# Reading an antibody interface on a DUF669 domain-containing protein

A tryptophan on a helix is the landmark of this site: a broad aromatic surface with a lysine right beside it. The target is a DUF669 domain-containing protein from Bacillales, and the binder is an antibody Fv, made of a heavy chain (HC) and a light chain (LC).

Target sequence: MAIKLNLNQEVKEAPQQIKAGEYEVTATNFDTKVVGDKNVISFEYEIRDDVEQEFQGRKIFQDDFFCTEKALWKIENASIAAGFTEEESEFEKYTEWAKAFLNKKLRLVVKYEEANNGKEYLRVKYYNKSRVAPPAPVDIDESELPF

Starting binder, HC then LC: VH: EVQLVQSGAEVKKPGASVKVSCKASGYSFDDGFMYWVRQAPGQGLEWIGEIYPSSGGTNFNEKFKSRATLTVDTSTSTAYLELSSLRSEDTAVYYCARWESPGYWGQGTLVTVSS VL: DIQMTQSPSSLSASVGDRVTITCKASQNIDSVLAWFQQKPGKAPKGLIRSASTLQSGVPSRFSGSGSGTDFTLTISSLQPEDFATYYCQQDLLTPDTFGQGTKVEIK

Modelled complex:
């Protein structure tokens, strides 16, 4: 397998480990997988770069949503935090929910857990509504338009 | 409906071990942290540790780390706390809890350690 | 370890009173602070998560505020069922820690 090196750039430093804390994020990607006999939707988030916070642009990986009725509480919590409306309250498939959750903005609390191998993994602990106000609605009075 | 139902009261001698169970129903066991907290008679709440059932990952209060084991059986949706080398000061009500929205606590398990 | 200090340790109040309980963290915990209510012989009950988010089924007379190190639980009009012990908890940084509790008693 051939590799191609980009040698026209500065030497990059390893990125700092994301600290446990609260972050304003966008849900940016998901994949599907099977764990045991259960379907799982695995989300990735990006720490927003339009909000003053540490670790802007960094990714939080592997937030798993089990696609079962008993696990709906987690989907519901994430959806409430993401500001889902009544029009976004019914889905034929879990992947349709996942597509609706893409690009949503919310506030995560993340904390490390220690695995049996001693390695630490960053996990989403809580889903909260974003505290960043959306842009004010632009009220355009048509009588004020130049034409 | 979410419920956390714990095993019954236990009486133990110093030096023994105890294993408290916490069965979850109406809730996906795989998707959140399960917390263990105890409360000695007339005292406040003390966090023992937590486990994420799908990975088995844990965090412990260092006070308990050498004597406490947290495990899960996902097929029965049951979490376990095992505390070894019991002492009289381990006499307490032991709670399992899920602290998310919605948050739930088990009914508590009294463990009495006396000679 | 993060020490959580509640004030007051106890208070006496009458039905209808406004009650305020404070909780101070020994270092910044962002807004990752919870409030619990516990009655004698019962398991604690969650009231508020993430400093200000009211839990499902909790009456609107309960409210929480604060961030960083200073947090407040308010009961706007105390009811007979609110006489209990209240605990704050941080669960951002290991180990999770509780305040020592505030007992709210009938005057």
């Amino acid at each position: 397998m051939a590799i191609k090196l980009n040698l026209n750039q500065e030497v990059k430093e390893a990125p700092q480990q994301i600290k446990a804390g609260e972050y304003e994020v966008t849900a940016t990607n998901f994949d599907t997988k099977v764990v045991g006999d259960k379907n799982v939707i695995s989300f990735e988030y990006e720490i927003r770069d339009d909000v003053e916070q540490e670790f802007q642009g960094r990714k939080i990986f592997q937030d798993d949503f089990f696609c079962t009725e008993k696990a709906l509480w987690k989907i519901e919590n994430a959806s409430i935090a993401a500001g889902f409306t009544e029009e976004e309250s019914e889905f034929e498939k879990y992947t349709e929910w996942a597509k609706a959750f893409l690009n949503k903005k919310l506030r995560l609390v993340v904390k490390y857990e220690e695995a049996n191998n001693g390695k630490e993994y960053l996990r989403v602990k809580y889903y909260n509504k974003s505290r960043v106000a959306p842009p004010a609605p632009v009220d355009i009075d048509e009588s004020e338009l130049p034409f | 409906e979410v419920q956390l139902v714990q095993s019954g009261a236990e009486v133990k001698k110093p030096g023994a071990s105890v294993k408290v169970s916490c069965k979850a129903s109406g809730y996906s066991f795989d998707d959140g942290f399960m917390y263990w907290v105890r409360q000695a008679p007339g005292q406040g709440l003390e966090w023992i540790g937590e486990i994420y059932p799908s990975s088995g990952g844990t965090n412990f209060n260092e006070k308990f780390k050498s004597r406490a084991t947290l495990t899960v059986d996902t097929s029965t949706s049951t979490a376990y706390l095992e505390l070894s080398s019991l002492r009289s000061e381990d006499t307490a009500v032991y709670y399992c809890a899920r602290w998310e929205s919605p948050g739930y606590w088990g009914q508590g398990t009294l463990v009495t350690v006396s000679s | 370890d993060i020490q959580m200090t509640q004030s007051p340790s106890s208070l006496s109040a009458s039905v209808g009173d406004r009650v305020t309980i404070t909780c101070k963290a020994s270092q910044n915990i962002d807004s990752v602070l919870a409030w619990f209510q516990q009655k004698p012989g019962k398991a604690p009950k969650g009231l508020i998560r993430s400093a200000s988010t009211l839990q499902s089924g909790v009456p609107s007379r309960f409210s929480g505020s604060g961030s960083g190190t200073d947090f407040t639980l308010t009961i706007s009009s105390l009811q007979p069922e609110d006489f209990a012990t209240y605990y704050c908890q941080q669960d951002l940084l290991t180990p999770d820690t509780f305040g020592q509790g505030t007992k709210v008693e009938i005057k």

Residues are numbered sequentially along each chain, not by an antibody scheme. No one has measured binding here; the structures and the effects of every mutation are computed by a prediction model.

The landmark is the target's Trp73, with Lys74 next to it. In the starting model, HC Asp31 and HC Arg98 lie against Trp73. Nearby strands of the target offer a patchwork of charge: Lys111, Glu113, Glu114, Arg123 and Lys125. HC Glu50 pairs with Lys111 and Lys125, while LC Asp91 pairs with Lys125. The light chain also reaches the target's Glu22, Tyr126 and Asn128.

Each mutant below is compared with the best design so far. Try to answer each question before reading on.

## HC S28N + LC R49Y

True or false: relative to the best design so far, HC S28N + LC R49Y would favor binding to the target.

Result: False; the pair is predicted to disfavor binding, so the starting design stays in place. HC position 28, in CDR-H1, keeps its backbone hydrogen bond with the target's Lys70 and its packing on Lys70 and Ala71. LC position 49, in the framework, changes more. Arg49 packs on the target's Tyr126 and hydrogen-bonds to Asn128; Tyr49 keeps only a marginal contact with Asn128. HC Glu50 also loses its salt bridge with Lys125. The lost light-chain contacts may contribute, but the two mutations are not separated.

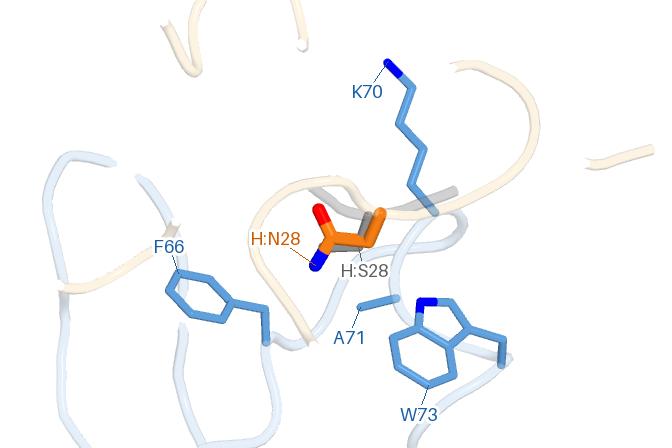
HC S28N beside the target's Phe66, Lys70, Ala71 and Trp73; the old side chain is gray, the new one orange and the target's residues blue. In every panel, a dashed line is a polar contact in that particular model; a bond that most other predictions lack is treated as absent in the text.

## LC S31Y + LC D91E

How would you rate LC S31Y + LC D91E for affinity: positive, negative or null?

Result: Negative, most likely, by the model's prediction; neither mutation is kept. In CDR-L1, Ser31 holds the target's Glu22 through its backbone and reaches Glu22 and Arg131 with its side chain. Tyr31 keeps the backbone bond but trades the side-chain bonds for packing on Glu22, Arg107 and Arg131. In CDR-L3, Glu91 keeps the salt bridge with Lys125 and the hydrogen bond to Tyr126, yet loses Asp91's backbone bond to Lys125. Fewer polar contacts may explain the drop, with the share of each mutation unknown.

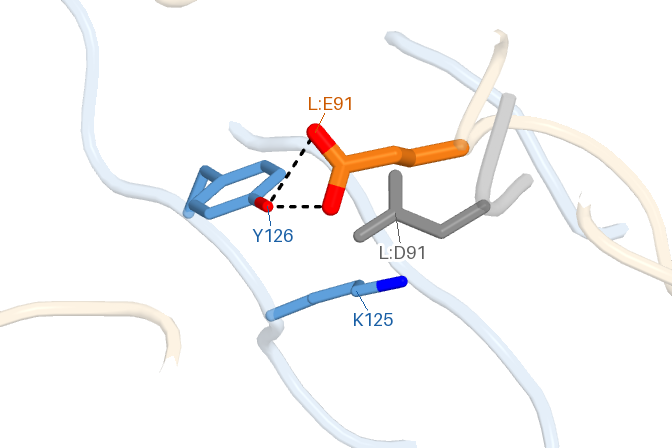
LC D91E beside the target's Lys125 and Tyr126.

## HC R98V + LC V32M

What happens to affinity for the target when HC R98V + LC V32M is introduced into the binder?

Result: Affinity is predicted to fall, and by a large margin; the best design so far is unchanged. Before the change, HC Arg98 in CDR-H3 packs on the target's Trp73, and LC Val32 in CDR-L1 packs on Glu22 and Val109. Afterward, the model cannot place either new side chain with confidence, so there are no reliable new contacts to read. The contacts therefore do not say which mutation matters more, or why.

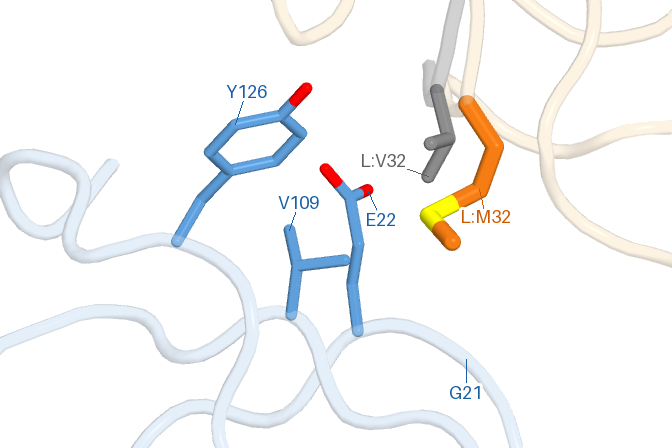
LC V32M beside the target's Gly21, Glu22, Val109 and Tyr126.

## HC D31M + HC N59Y

True or false: HC D31M + HC N59Y would favor binding to the target, relative to the best design so far.

Result: False; this mutant is predicted to bind less well, and it is set aside. Asp31, in CDR-H1, packs on the target's Phe66, Trp73 and Lys74. Met31 keeps all three and adds Ala71. In CDR-H2, the Asn59 side chain hydrogen-bonds to the backbone of the target's Tyr112, whereas Tyr59 packs on Lys111, Tyr112 and Glu113 instead. More packing does not bring a better prediction here. One possible reason is that Met31 removes a negative charge beside Lys74, though the N59Y change could matter as much.

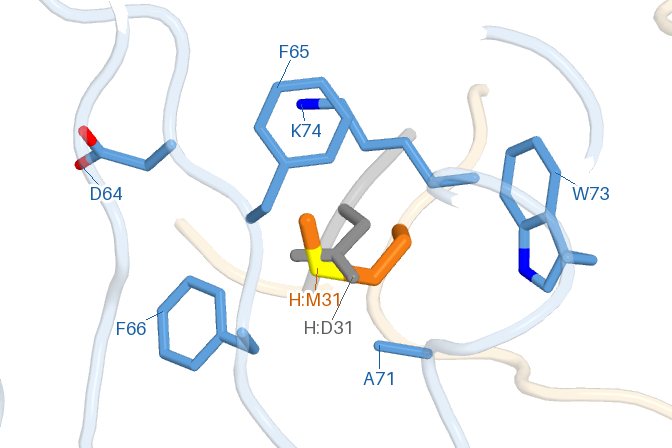
HC D31M beside the target's Asp64, Phe65, Phe66, Ala71, Trp73 and Lys74.

## HC S28G

Rate HC S28G as positive, negative or null for affinity.

Result: Positive, most likely, as predicted; Gly28 is carried forward. Ser28 has a backbone hydrogen bond with the target's Lys70 and packs on Lys70 and Ala71. Gly28 keeps the backbone bond and gives up the packing. The mutation stands alone, so the predicted gain belongs to it, but the contacts do not explain why having fewer of them helps. They do suggest that the serine side chain is dispensable.

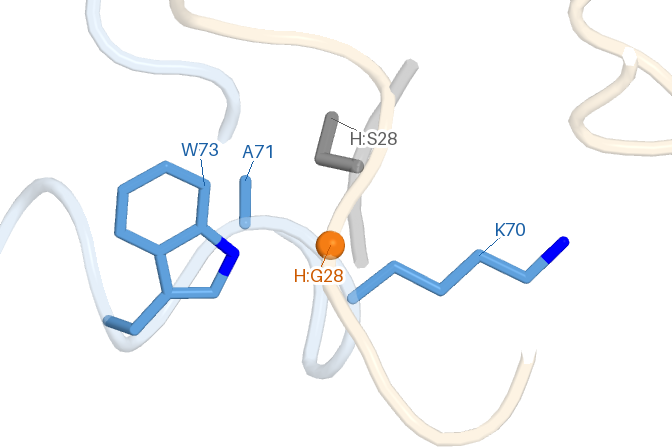
HC S28G beside the target's Lys70, Ala71 and Trp73.

## HC G28P + LC L93M

What happens to predicted affinity when HC G28P + LC L93M is introduced into the best design so far?

Result: Affinity is expected to fall sharply, and Gly28 remains. Pro28 packs on the target's Lys70, Ala71 and Trp73, but the backbone bond with Lys70 disappears. Contacts elsewhere go too: HC Ser54 leaves Phe66, HC Glu100 leaves Trp73, and HC Ser101 loses its backbone bond to Asn77. LC position 93, in CDR-L3, has no steady target contact before or after. Proline's backbone has less capacity for hydrogen bonding than glycine's, which may be part of the cause, although L93M is not ruled out.

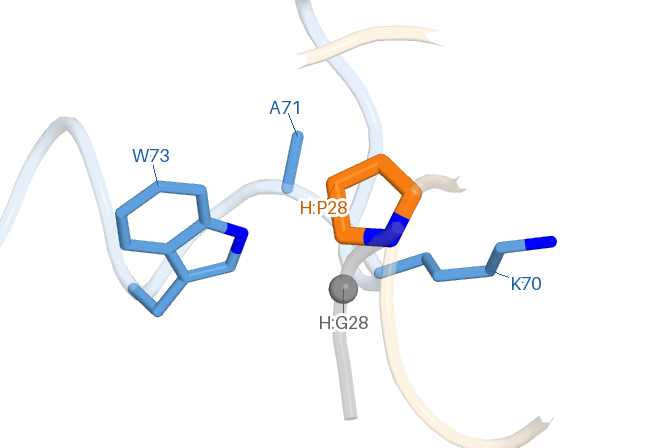
HC G28P beside the target's Lys70, Ala71 and Trp73.

## HC F33W + LC D30F

True or false: relative to the best design so far, HC F33W + LC D30F would favor binding to the target.

Result: True, according to the prediction; both mutations are carried forward. In CDR-H1, Phe33 packs on the target's Arg123 and Lys125, while Trp33 packs on Glu113 and Arg123. In CDR-L1, Asp30 hydrogen-bonds to the backbone of the target's Glu22 but also places a negative charge near that glutamate's own. Phe30 drops the bond and packs on Gly21 and Glu22. Removing this like-charge contact may help, but the gain belongs to the pair. It comes even though HC Tyr52 no longer packs on Glu113.

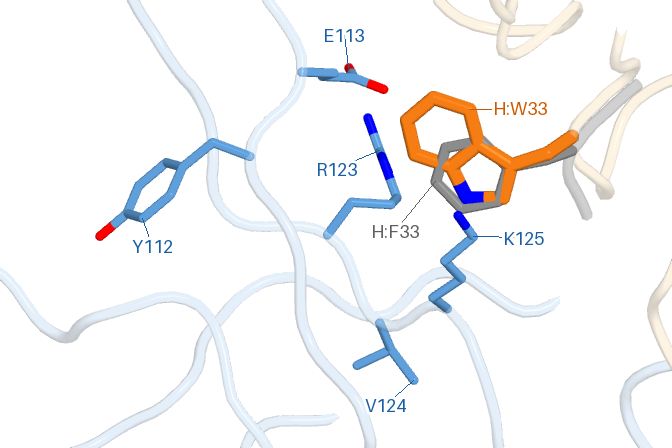
HC F33W beside the target's Tyr112, Glu113, Arg123, Val124 and Lys125.

## HC G28K

Positive, negative or null for affinity: how would you rate HC G28K?

Result: Negative, most likely, in the model's view; Gly28 stays. Lys28 keeps the backbone bond with the target's Lys70 and adds packing on Phe66, Lys70 and Ala71. Elsewhere, HC Trp99 gains packing on Tyr126, while HC Ser101 loses its backbone bond to Asn77. A likely reason for the decline is charge: the new lysine sits against a lysine of the target, and like charges repel.

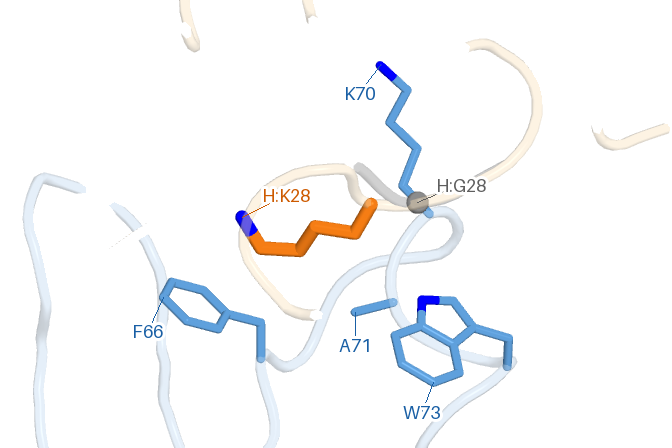
HC G28K beside the target's Phe66, Lys70, Ala71 and Trp73.

## LC L92S

What happens to affinity for the target when LC L92S is introduced into the binder?

Result: Affinity is predicted to fall, and Leu92 is retained. This CDR-L3 leucine packs on the target's Ala20 and Gly21. Ser92 makes no steady contact with the target, and neighboring LC Asp91 loses its backbone bond to Lys125. Serine is smaller and more polar, so it probably cannot replace leucine's greasy contact. As the only mutation, L92S accounts for the predicted loss.

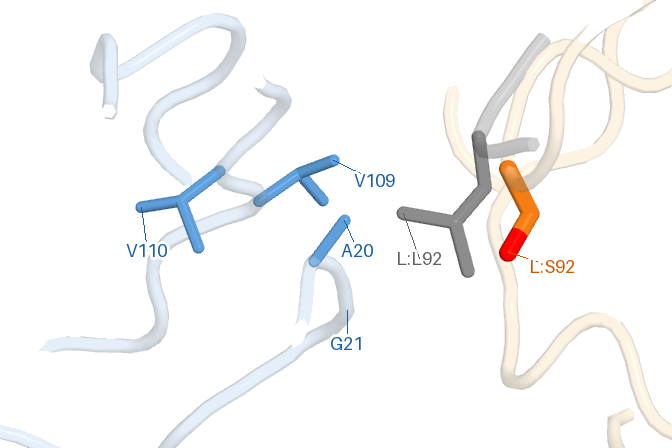
LC L92S beside the target's Ala20, Gly21, Val109 and Val110.

## LC S52D

True or false: LC S52D would favor binding to the target, relative to the best design so far.

Result: False; binding is predicted to be essentially unaffected, and the mutation is not kept. Ser52, in CDR-L2, has no steady target contact. Asp52 forms a salt bridge with the target's Arg131, and LC Ser31 gains a hydrogen bond to Arg107. The opposite charges match, yet the prediction shows no net benefit. The contacts do not reveal what offsets them.

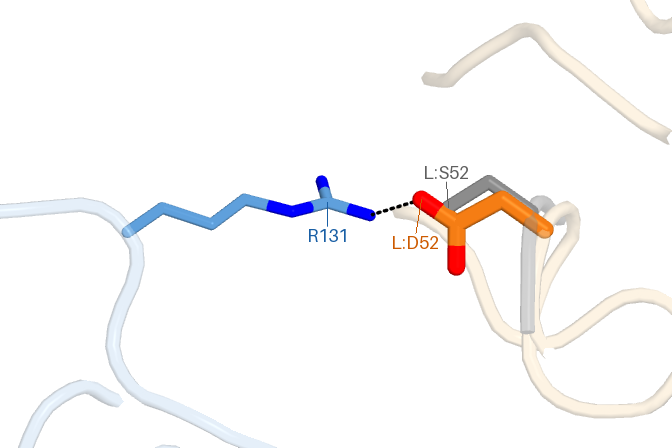
LC S52D beside the target's Arg131.

## HC F29L + HC S101I

Rate HC F29L + HC S101I as positive, negative or null for affinity.

Result: Positive, most likely, on the computed evidence; both mutations join the best design so far. In CDR-H1, position 29 has no steady target contact with either side chain. In CDR-H3, Ser101 makes a backbone bond to the target's Asn77, while Ile101 packs on Trp73. HC Glu100 now makes a backbone bond to Asn77, though HC Tyr52 loses its hydrogen bond to Lys74. A greasy isoleucine suits an aromatic tryptophan, which may favor the mutant, but F29L could also contribute.

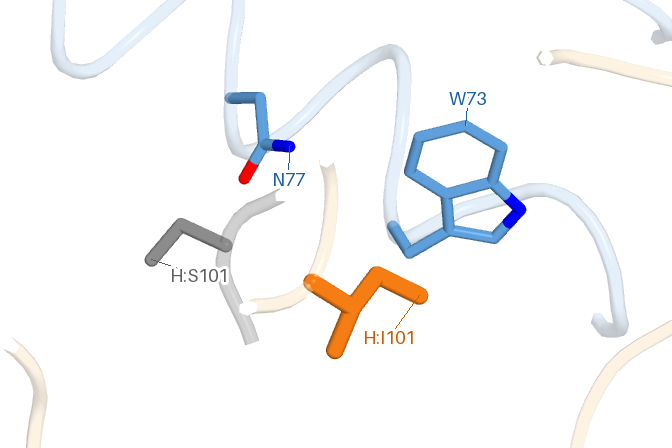
HC S101I beside the target's Trp73 and Asn77.

## HC P53L + HC P102D

What happens to affinity when HC P53L + HC P102D is introduced into the binder?

Result: Affinity is predicted to rise, so both mutations are carried forward. Neither position 53, in CDR-H2, nor position 102, in CDR-H3, has a steady target contact before or after. The visible change is at HC Asp31, which gains a salt bridge with the target's Lys74 and stops packing on Trp73. That charge pairing may help, but the contacts do not show which mutation brings it about.

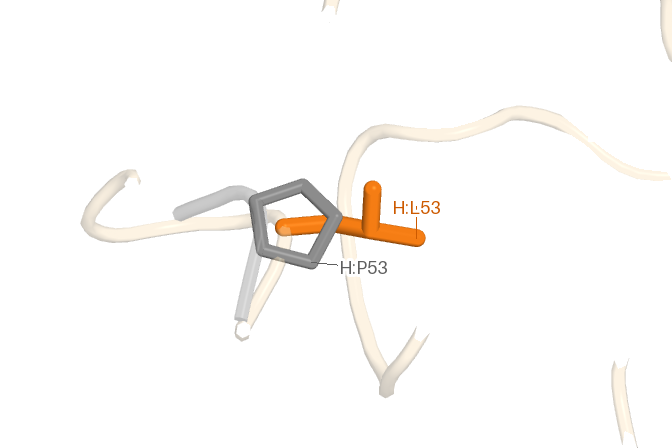
HC P53L, with no target residue close enough to be drawn.

## HC T58K

True or false: relative to the best design so far, HC T58K would favor binding to the target.

Result: False; the model expects binding to stay about the same, and Thr58 remains. This CDR-H2 residue shares a backbone hydrogen bond with the target's Glu114, and Lys58 keeps it. Despite the glutamate's opposite charge, the lysine side chain gains no salt bridge. HC Asp30 stops packing on Phe66. With the main contact preserved, a neutral prediction is plausible.

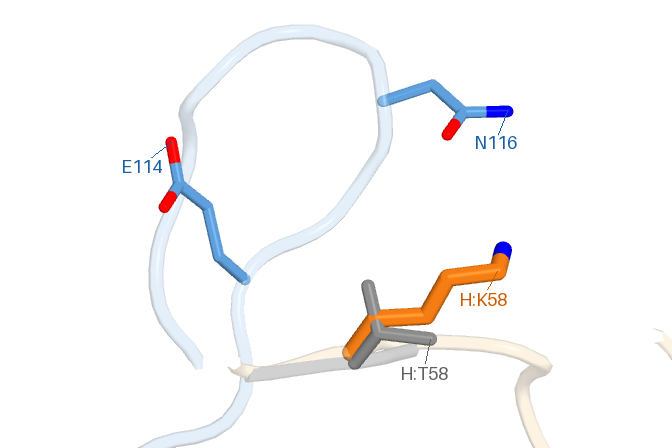
HC T58K beside the target's Glu114 and Asn116.

## HC G28L

Would you rate HC G28L as positive, negative or null for affinity?

Result: Null, most likely, by prediction; Gly28 is retained. Leu28 keeps the backbone bond with the target's Lys70 and packs on Lys38 and Lys70. Unlike lysine at this position, leucine adds no positive charge, which may be why it is tolerated. Even so, the extra packing earns no predicted gain.

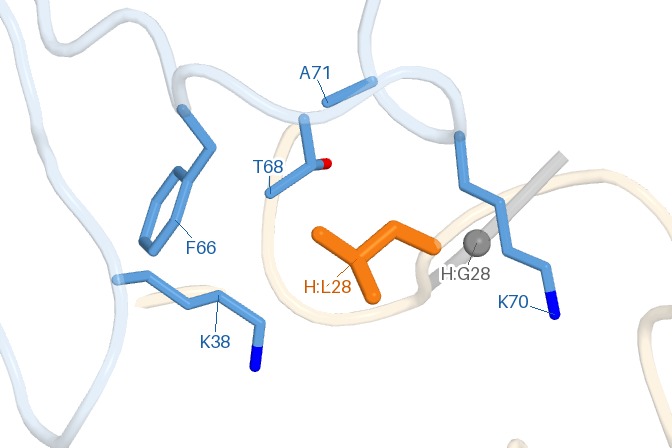
HC G28L beside the target's Lys38, Phe66, Thr68, Lys70 and Ala71.

## HC Y27I + LC V32Y

What happens to affinity for the target when HC Y27I + LC V32Y is introduced into the binder?

Result: Affinity is predicted to fall, and neither mutation is kept. In CDR-H1, Tyr27 and Ile27 both pack on the target's Trp73. In CDR-L1, Val32 packs on Val109; Tyr32 also packs on Glu22 and hydrogen-bonds to Glu22 and Asn128. Around them, HC Asp31 loses its salt bridge with Lys74, LC Phe30 leaves Gly21, and LC Ser31 loses its backbone bond to Glu22. These losses may outweigh the new bonds, but the two mutations cannot be judged separately.

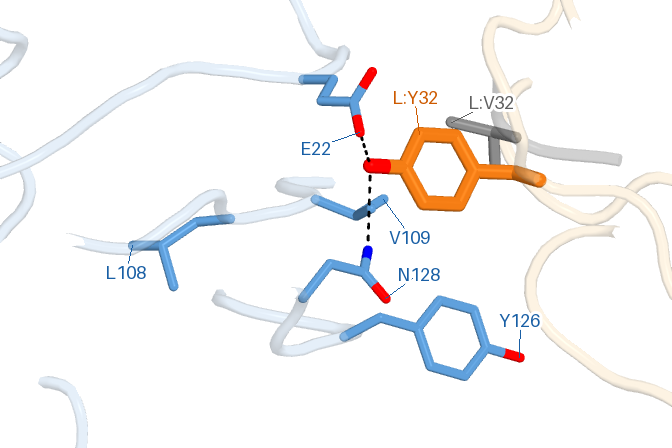
LC V32Y beside the target's Glu22, Leu108, Val109, Tyr126 and Asn128.

## The final design

The overall best is the mutant reached with HC P53L + HC P102D. Relative to the start, it carries HC S28G, F29L, F33W, P53L, S101I and P102D, plus LC D30F. It is predicted to bind far better than the starting design.

Final binder, HC then LC: VH: EVQLVQSGAEVKKPGASVKVSCKASGYGLDDGWMYWVRQAPGQGLEWIGEIYLSSGGTNFNEKFKSRATLTVDTSTSTAYLELSSLRSEDTAVYYCARWEIDGYWGQGTLVTVSS VL: DIQMTQSPSSLSASVGDRVTITCKASQNIFSVLAWFQQKPGKAPKGLIRSASTLQSGVPSRFSGSGSGTDFTLTISSLQPEDFATYYCQQDLLTPDTFGQGTKVEIK

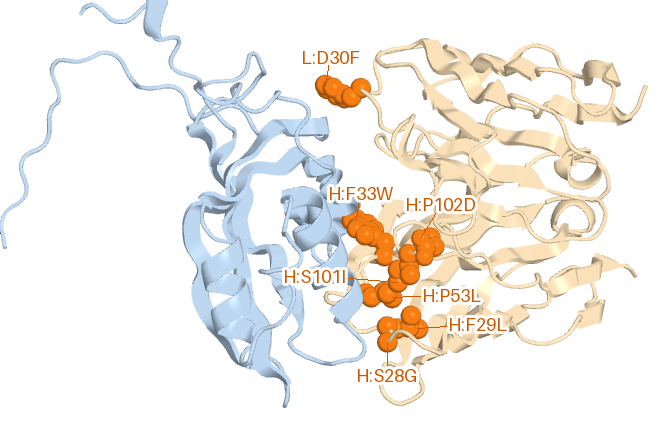
The whole final complex, with the target in pale blue, the binder in pale orange and the side chains that differ from the start as orange spheres.

## What this target wants from a binder

Around the target's Trp73 and Lys74, the predictions favor a greasy side chain at HC 101 and an acid at HC 31. Isoleucine and aspartate fill these roles in the final model, though both positions were tested only alongside other mutations. At HC 28, glycine is the preferred choice: leucine is neutral and lysine is worse. Asparagine and proline also do poorly, each in a pair. Keeping the backbone bond with Lys70 looks sensible, but it does not guarantee a gain.

Across the charged strands, acids at HC 50, LC 91 and LC 96 meet the target's lysines, and HC Trp33 lies over Glu113, Arg123 and Lys125. Near Glu22, the predictions favor an aromatic at LC 30 over an acid, with the caveat that this change arrived together with HC F33W. LC 92 should stay greasy, the clearest light-chain lesson because it was tested alone. Valine at LC 32 is the cautious choice, since methionine and tyrosine both appear in weaker pairs.

What to avoid is a positive charge beside Lys70, an acid beside Glu22, and the assumption that more contacts mean tighter binding. An added salt bridge at LC 52 and added packing at HC 28 bring no predicted gain.